# Nanobody mutations against an AsnC/Lrp ligand binding domain protein

The target is a bacterial transcription regulator, an AsnC/Lrp ligand binding domain-containing protein.

Target sequence: MAVKAYVLVVTDPGTTKGVMDILRRIPGVVETREVMGPYDIVVEVQVENLTDMPPVLAEKIRKIPGIQSTTSLIAFPA

Starting nanobody (the binder, numbered sequentially): EVQLVESGGGVVQPGGSLRLSCVASRILDDDSLMAWYRQTPGNQRDWLATISSDNVTIYADSVKGRFTVSRDNAKNTVYLQMNSLRPEDTALYYCRDTFDDYWGQGTLVTVSS

A model of the two together, with the target as the first chain:
Amino acid sequence: MAVKAYVLVVTDPGTTKGVMDILRRIPGVVETREVMGPYDIVVEVQVENLTDMPPVLAEKIRKIPGIQSTTSLIAFPA
Amino acid sequence: EVQLVESGGGVVQPGGSLRLSCVASRILDDDSLMAWYRQTPGNQRDWLATISSDNVTIYADSVKGRFTVSRDNAKNTVYLQMNSLRPEDTALYYCRDTFDDYWGQGTLVTVSS
Repeated sequence: MAVKAYVLVVTDPGTTKGVMDILRRIPGVVETREVMGPYDIVVEVQVENLTDMPPVLAEKIRKIPGIQSTTSLIAFPA
Repeated sequence: EVQLVESGGGVVQPGGSLRLSCVASRILDDDSLMAWYRQTPGNQRDWLATISSDNVTIYADSVKGRFTVSRDNAKNTVYLQMNSLRPEDTALYYCRDTFDDYWGQGTLVTVSS
């Protein structure tokens, strides 16, 4: 069963473009968007099975150099 | 468990070059994110460069243009080519498997005349 989530990312100054380049290479990431507001990037994540659940992937994303914090919003099934 | 072993450190003169290697004990995952850091005494580890499994690279501003990260997936090896070395590049250099949070033991680079 596919699981969808949105990961809200805050980056260090000057790192956002590089972080987005890396994010696009991660399996499960379907879109990245730079945004204005309290967050710098919104990441749309979708995985095909429970072992790749968005909270696990969000913790991997948080480890990317340049990321200060992540906040995950898990989507209800459609 | 994965072990990372750095090598290639040594003593070089300013303006010189070194190539560091980081060999993984097992085949790195297709989603692995490998990185290089360095550390001087009394300071936190500084991030230098990151490379994805499909060779997307990013660099810290302090090394951009002088250092190049690359990987050979067939050999489970990540490289850091360091050119135009300066005395301030003297540090212990670490390889990291970012997502699995493994670190190597470090290899020492000393830049002095």

Every structure and binding outcome here is computed, and none is measured.

## Asp29Pro/Thr98Val

Note re Asp29Pro/Thr98Val: it improves predicted affinity over the starting design. In CDR3, Thr98 rests against target Lys63, while Val98 also reaches target Pro65. Replacing a hydroxyl with a methyl plausibly suits the nonpolar proline ring. CDR1 position 29 has no lasting target contact either way, but the two effects are not separated. This mutant becomes the running best.

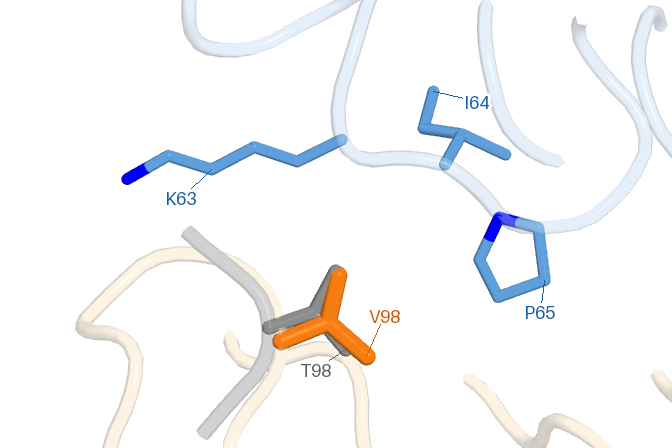
Thr98Val beside target Lys63, Ile64 and Pro65, with the old side chain gray, the new one orange and target residues blue. These views use one predicted model apiece and draw its polar contacts as dashes; the description keeps to bonds found in a majority of the models.

## Leu33Arg/Phe99Leu

With Leu33Arg/Phe99Leu applied, predicted binding is sharply reduced, and the complex cannot be modelled reliably. In the running best, CDR1 Leu33 touches target Ile22 and Ile64. CDR3 Phe99 lies against target Ile26, Lys60 and Ile64, with a backbone hydrogen bond to target Lys63. Both adding charge and removing a ring could disrupt this hydrophobic patch.

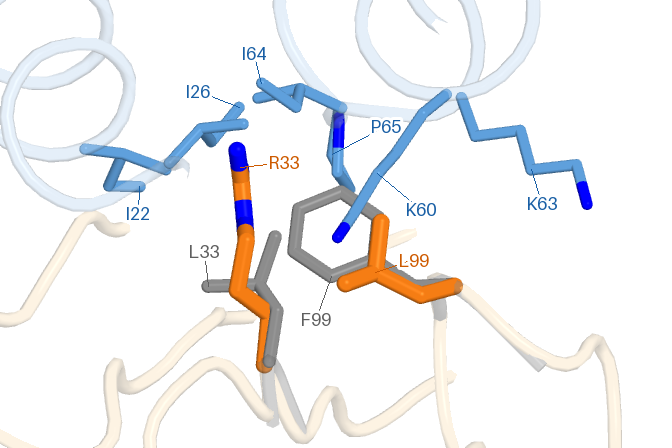
Leu33Arg/Phe99Leu laid onto the earlier pose, near target Ile22, Ile26, Lys60 and Ile64.

## Asp54Trp/Val56Arg/Val98Leu

Asp54Trp/Val56Arg/Val98Leu on the binder: predicted binding is far down versus the running best, with no dependable placement on the target. In CDR2, the mutant gives up Asp54's salt bridge to target Arg25 and replaces Val56, which sits against target Asp21 and Ile22. All three side chains grow, so crowding is a possible cause.

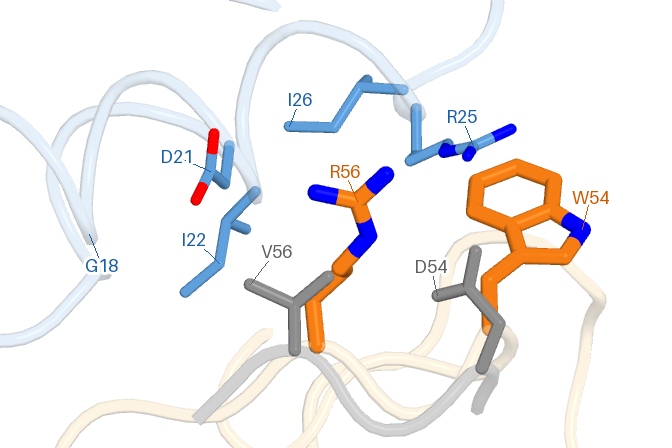
Val56Arg and Asp54Trp near target Asp21, Ile22 and Arg25.

## Asp31Pro/Asp101Asn

Relative to the running best, Asp31Pro/Asp101Asn makes the nanobody a poorer predicted binder. In CDR1, Pro31 keeps Asp31's contact with target Pro27 but cannot form its salt bridge to target Lys60. In CDR3, Asn101 loses Asp101's faint contact with target Lys63. Removing two negative charges near lysines probably costs attraction.

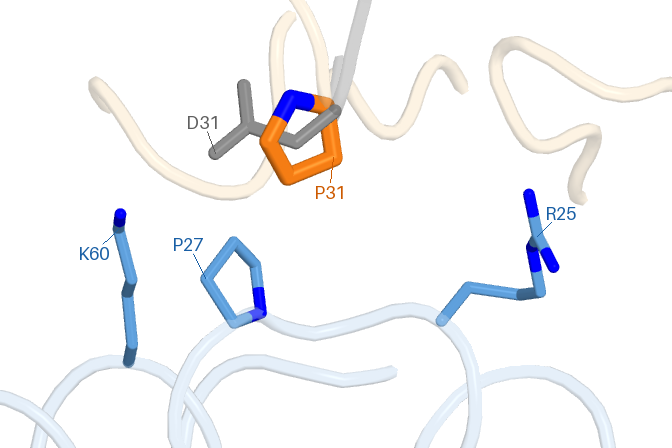
Asp31Pro with target Arg25, Pro27 and Lys60.

## Asp31Glu/Arg96Gln/Phe99Arg

Status of Asp31Glu/Arg96Gln/Phe99Arg: predicted affinity is greatly diminished, and no trustworthy complex emerges. Glu31 retains its charge, and CDR3 Arg96 only grazes target Lys63 to begin with. The likeliest culprit is Arg99, which replaces a ring with a positive charge beside the target's isoleucines and lysines.

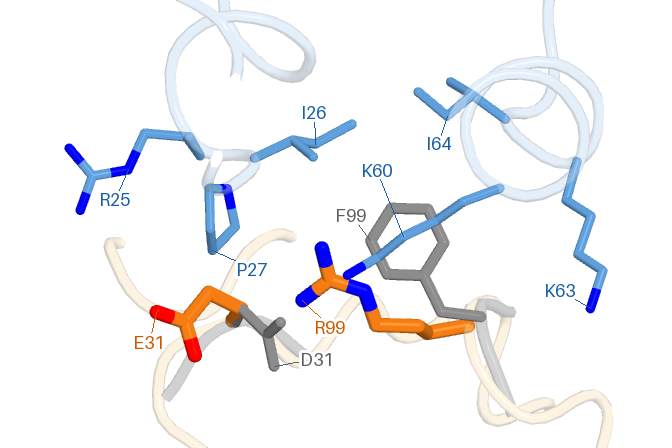
Phe99Arg and Asp31Glu laid onto the earlier pose, near target Ile26, Pro27, Lys60 and Ile64.

## Arg96Glu/Phe99Asp

Note re Arg96Glu/Phe99Asp: it severely weakens predicted affinity and leaves the binding position uncertain. Acidic side chains might seem to complement target Lys60 and Lys63, but aspartate cannot replace Phe99's nonpolar contact with target Ile26 and Ile64. The charge reversal at binder position 96 may also contribute.

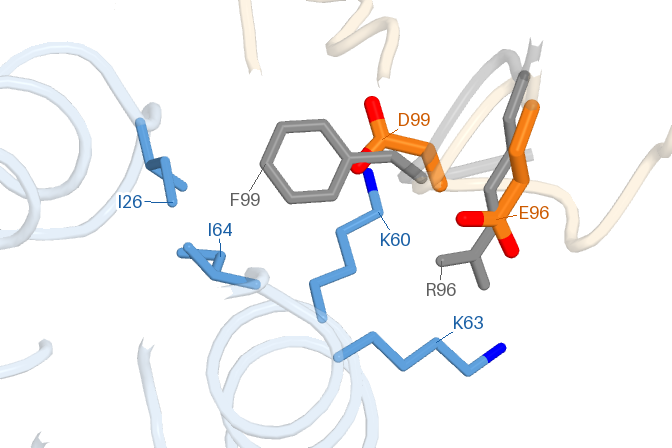
Phe99Asp and Arg96Glu near target Ile26, Lys60, Lys63 and Ile64.

## Asp31Glu/Phe99Asn

With Asp31Glu/Phe99Asn applied, binding is expected to be reduced. Asn99 preserves the backbone hydrogen bond to target Lys63 but loses all of the ring's packing, and Glu31 makes no persistent contact. Binder framework residue Trp47 picks up target Thr15, apparently too little to compensate.

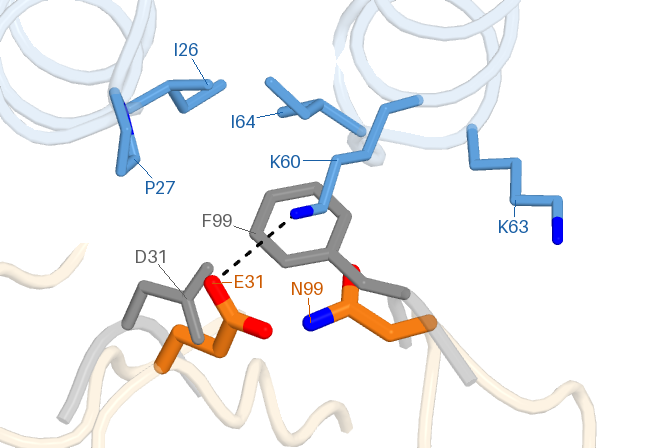
Phe99Asn and Asp31Glu with target Ile26, Pro27, Lys60, Lys63 and Ile64.

## Leu33Ser/Thr50Ile

Leu33Ser/Thr50Ile on the binder: predicted binding is down. CDR2 Ile50 sits firmly against target Ile22 and Pro65, which Thr50 only brushes. However, small, polar Ser33 loses target Ile64 and scarcely reaches Ile22. Binder Asp31's salt bridge also disappears, and new contacts from binder Trp47 and Ser53 do not appear to offset the losses.

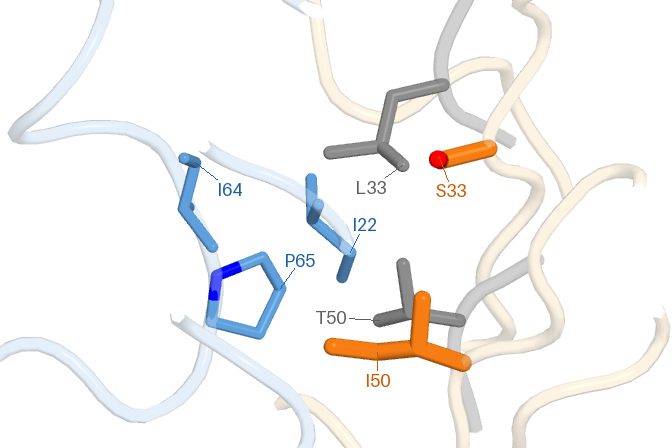
Leu33Ser/Thr50Ile beside target Ile22, Ile64 and Pro65.

## Asp31Glu/Asp54Asn/Val98Ala

Relative to the running best, Asp31Glu/Asp54Asn/Val98Ala gives a roughly equivalent predicted binder. Here Glu31 does bridge to target Lys60. Asn54 stays against target Arg25 without a salt bridge, while binder Ser53 gains a hydrogen bond to that arginine. Ala98 keeps target Pro65 but loses Lys63. Gains and losses seem to balance, and the mutations are not carried forward.

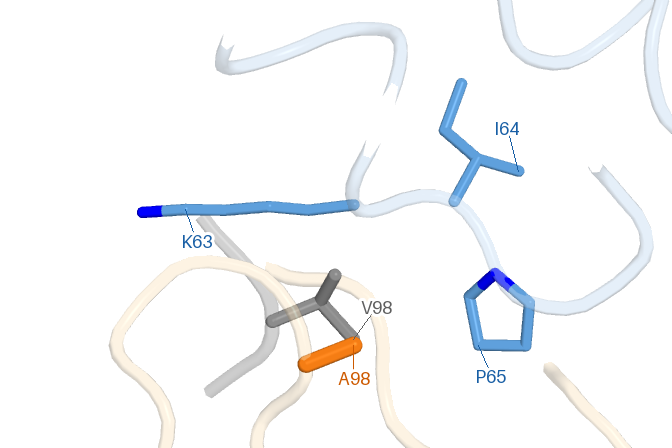
Val98Ala beside target Lys63, Ile64 and Pro65.

## Asp54Tyr/Val56Glu/Val98Trp

Status of Asp54Tyr/Val56Glu/Val98Trp: predicted affinity falls steeply, with no credible bound arrangement. Glu56 could be repelled by target Asp21, and Trp98 may be too bulky for valine's place against target Lys63 and Pro65. Tyr54's own effect cannot be read from this mutant.

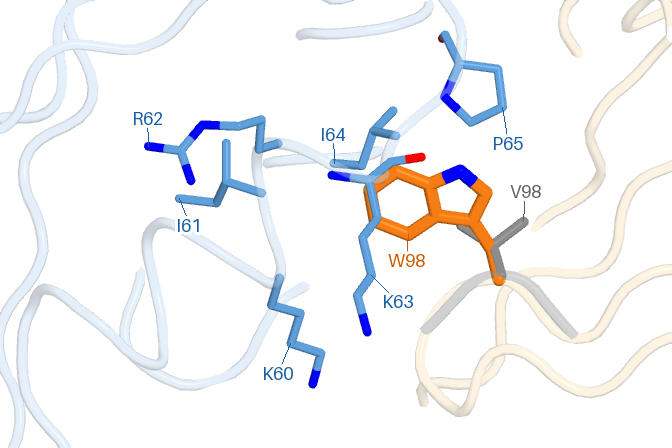
Val98Trp laid onto the earlier pose, near target Lys63, Ile64 and Pro65.

## Val98Glu

Note re Val98Glu: it greatly weakens predicted affinity. Glu98 still touches target Pro65, as binder Thr50 now does, but it loses target Lys63 instead of pairing with it. This single mutation suggests that the site prefers a compact, uncharged side chain, despite the nearby lysine.

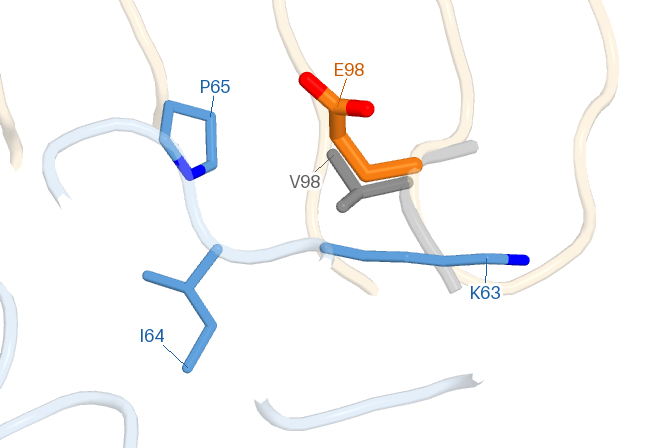
Val98Glu beside target Lys63, Ile64 and Pro65.

## Phe99Ile

With Phe99Ile applied, predicted binding is drastically reduced, and the nanobody finds no convincing position. Hydrophobicity alone therefore seems insufficient here. Short, branched isoleucine probably cannot span target Ile26, Lys60 and Ile64 as the flat ring does.

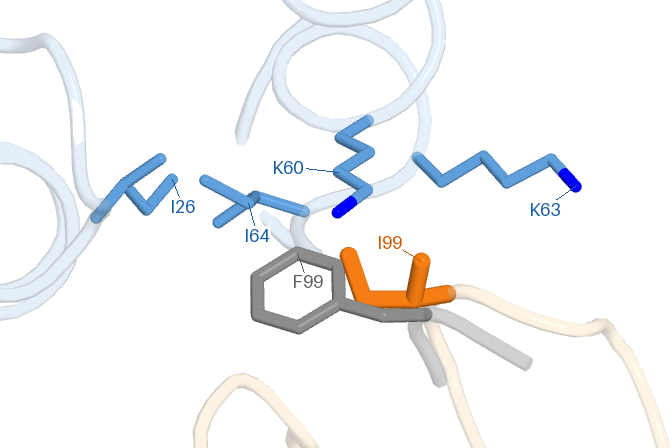
Phe99Ile near target Ile26, Lys60, Lys63 and Ile64.

## Leu33Ile/Asp54Phe/Val56Ala

Leu33Ile/Asp54Phe/Val56Ala on the binder: predicted binding is about flat. Ile33 keeps target Ile22 but loses Ile64, and Ala56 still meets target Asp21 and Ile22. Phe54 lies against target Arg25, again suggesting that the salt bridge there is dispensable. CDR2 Ile58 gains target Thr15 and Val19. The running best is unchanged.

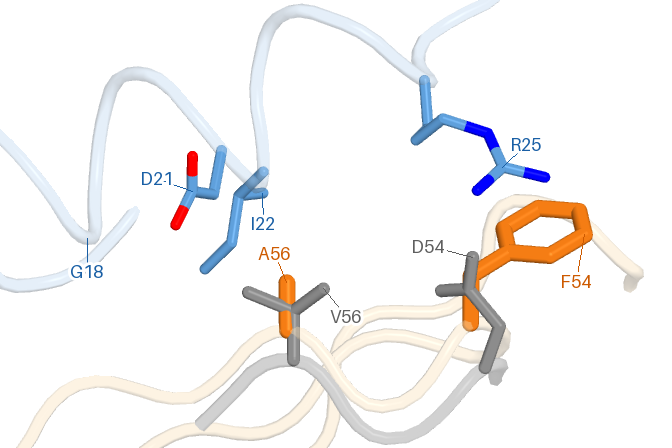
Val56Ala and Asp54Phe with target Asp21, Ile22 and Arg25.

## Phe99Trp

Relative to the running best, Phe99Trp makes the nanobody a better predicted binder. Trp99 retains phenylalanine's contacts and backbone hydrogen bond, and now also presses against target Lys63. The broader ring likely covers the isoleucines and the lysines' hydrocarbon stems more fully. Binder Leu33 loses target Ile64, while binder Trp47 and Ile58 gain target Thr15. The mutation is carried forward.

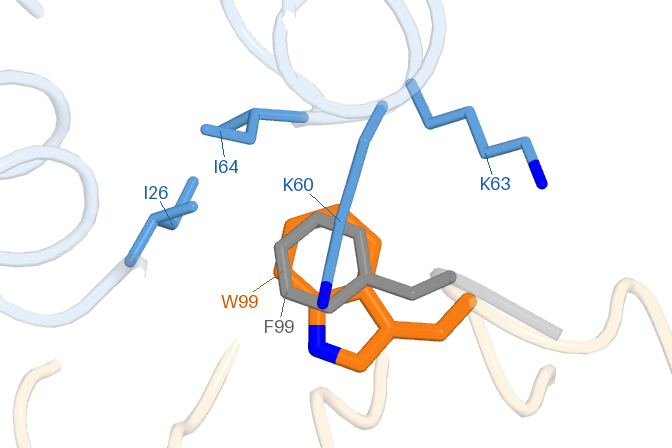
Phe99Trp among target Ile26, Lys60, Lys63 and Ile64.

## Asp54Tyr/Val56Ile/Asp100Gly

Status of Asp54Tyr/Val56Ile/Asp100Gly: predicted affinity is improved. Tyr54 trades the salt bridge for a ring against target Arg25, potentially a favorable cation–π pairing. Ile56 adds Gly18 to valine's contacts on the target helix, while CDR3 position 100 still has no stable contact. Binder Leu33 regains target Ile64, and binder Trp99 hydrogen-bonds to the backbone of target Lys60 in place of its bond to Lys63. No mutation can be credited alone, and all three enter the running best.

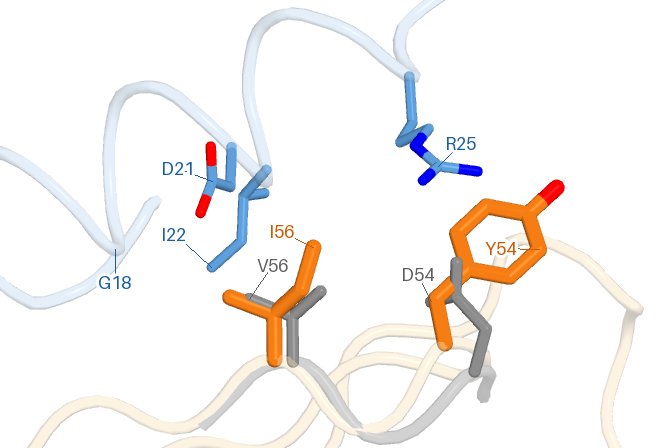
Val56Ile and Asp54Tyr with target Gly18, Asp21, Ile22 and Arg25.

## Ser52Val

Note re Ser52Val: it weakens predicted affinity. CDR2 Ser52 has no regular target contact, whereas Val52 reaches target Arg25. Binder Tyr54 then loses that arginine, binder Ile56 shifts toward it from target Gly18, and binder Asp30 bridges to it. The salt bridge from binder Asp31 to target Lys60 breaks. The added bulk seems to displace more useful contacts.

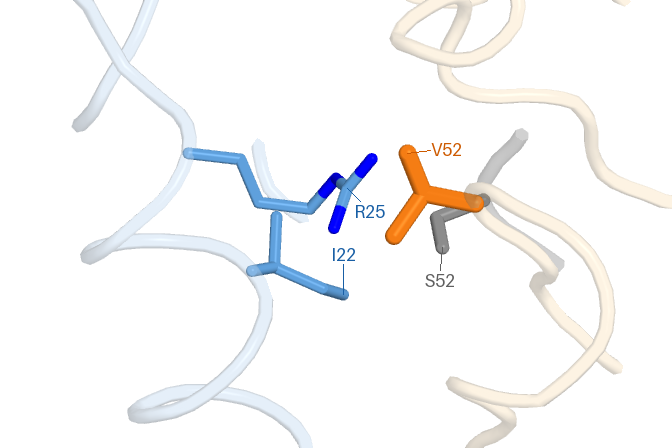
Ser52Val beside target Ile22 and Arg25.

## Ser52Gly/Tyr54Trp/Ile58Ala

With Ser52Gly/Tyr54Trp/Ile58Ala applied, predicted binding is strongly reduced. Gly52 makes no steady contact, and Trp54 and Ala58 still meet target Arg25 and Gly18, respectively. The losses lie elsewhere: binder Ile56 leaves target Gly18 and Ile22, and binder Trp47 leaves target Gly66. Trimming side chains may loosen CDR2's seating on the helix.

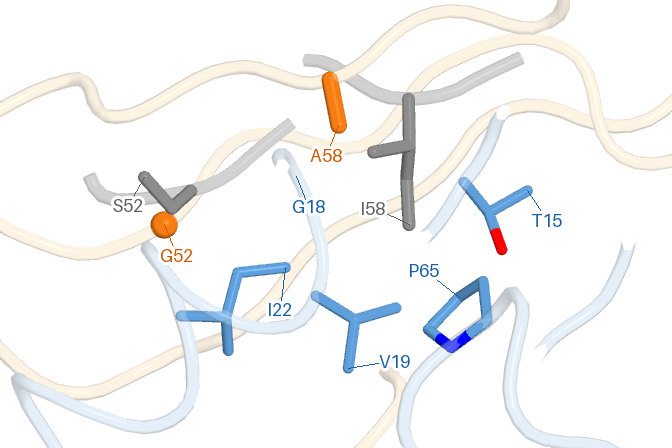
Ile58Ala and Ser52Gly with target Thr15, Gly18, Val19 and Ile22.

## Leu33Ile/Ser52Ile/Tyr54Asn

Leu33Ile/Ser52Ile/Tyr54Asn on the binder: predicted binding is far down, and the modelled placement is unreliable. Ile33 and Asn54 each appeared in roughly neutral mutants earlier. Suspicion therefore falls on Ile52, which may crowd the area around target Arg25, though this mutant does not isolate it.

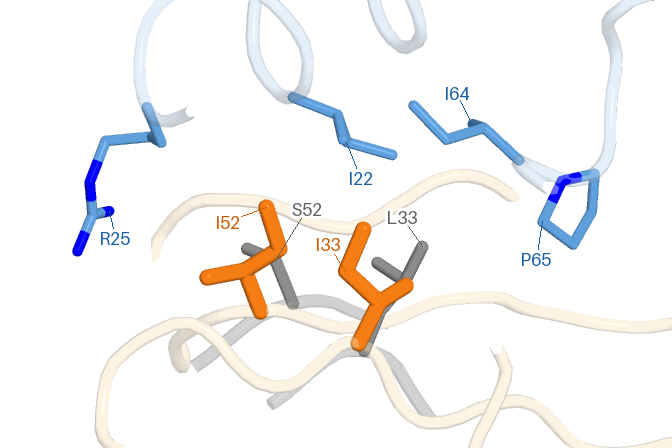
Leu33Ile and Ser52Ile near target Ile22, Arg25 and Ile64.

## Trp99Gln

Relative to the running best, Trp99Gln makes the nanobody a much poorer predicted binder. Gln99 forms a backbone hydrogen bond to target Lys63 but gives up tryptophan's contacts with target Ile22, Ile26, Lys60 and Ile64. As with Asn99, hydrogen bonding seems no substitute for the ring.

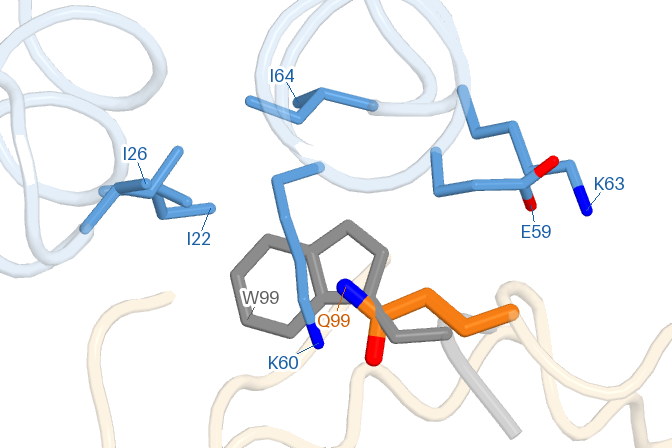
Trp99Gln among target Ile22, Ile26, Lys60, Lys63 and Ile64.

## The best design and what the target favors

The best design carries Asp29Pro/Asp54Tyr/Val56Ile/Thr98Val/Phe99Trp/Asp100Gly. It is predicted to bind far better than the starting nanobody, with a confidently modelled interface.

Final sequence: EVQLVESGGGVVQPGGSLRLSCVASRILPDDSLMAWYRQTPGNQRDWLATISSYNITIYADSVKGRFTVSRDNAKNTVYLQMNSLRPEDTALYYCRDVWGDYWGQGTLVTVSS

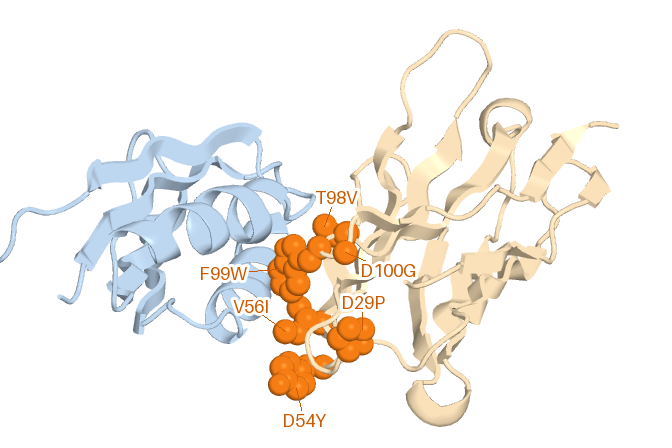
The whole final complex, with the target pale blue, the binder pale orange and side chains that differ from the start as orange spheres.

Above all, the predictions favor a large aromatic at binder position 99, preferably tryptophan, against target Ile22, Ile26, Lys60 and Ile64. Around it, they favor a nonpolar side chain at binder position 33 for the target isoleucines, compact Val98 by target Lys63 and Pro65, and an acid at binder position 31 for target Lys60.

In CDR2, the favored combination places Tyr54 on target Arg25, with Ile56 and Ile58 along the target helix around Gly18. Position 54 appears fairly tolerant and need not be acidic. Binder framework Trp47, never mutated, covers target Thr15, Pro65 and Gly66.

The predictions disfavor nonaromatic residues at binder position 99, glutamate at 98 and added bulk at 52. Less certainly, because these mutations come in combinations, they disfavor polar residues at 33, charge at 56 and large side chains at 98. Although lysines and an arginine border this site, it appears mainly to reward well-fitted nonpolar and aromatic contact.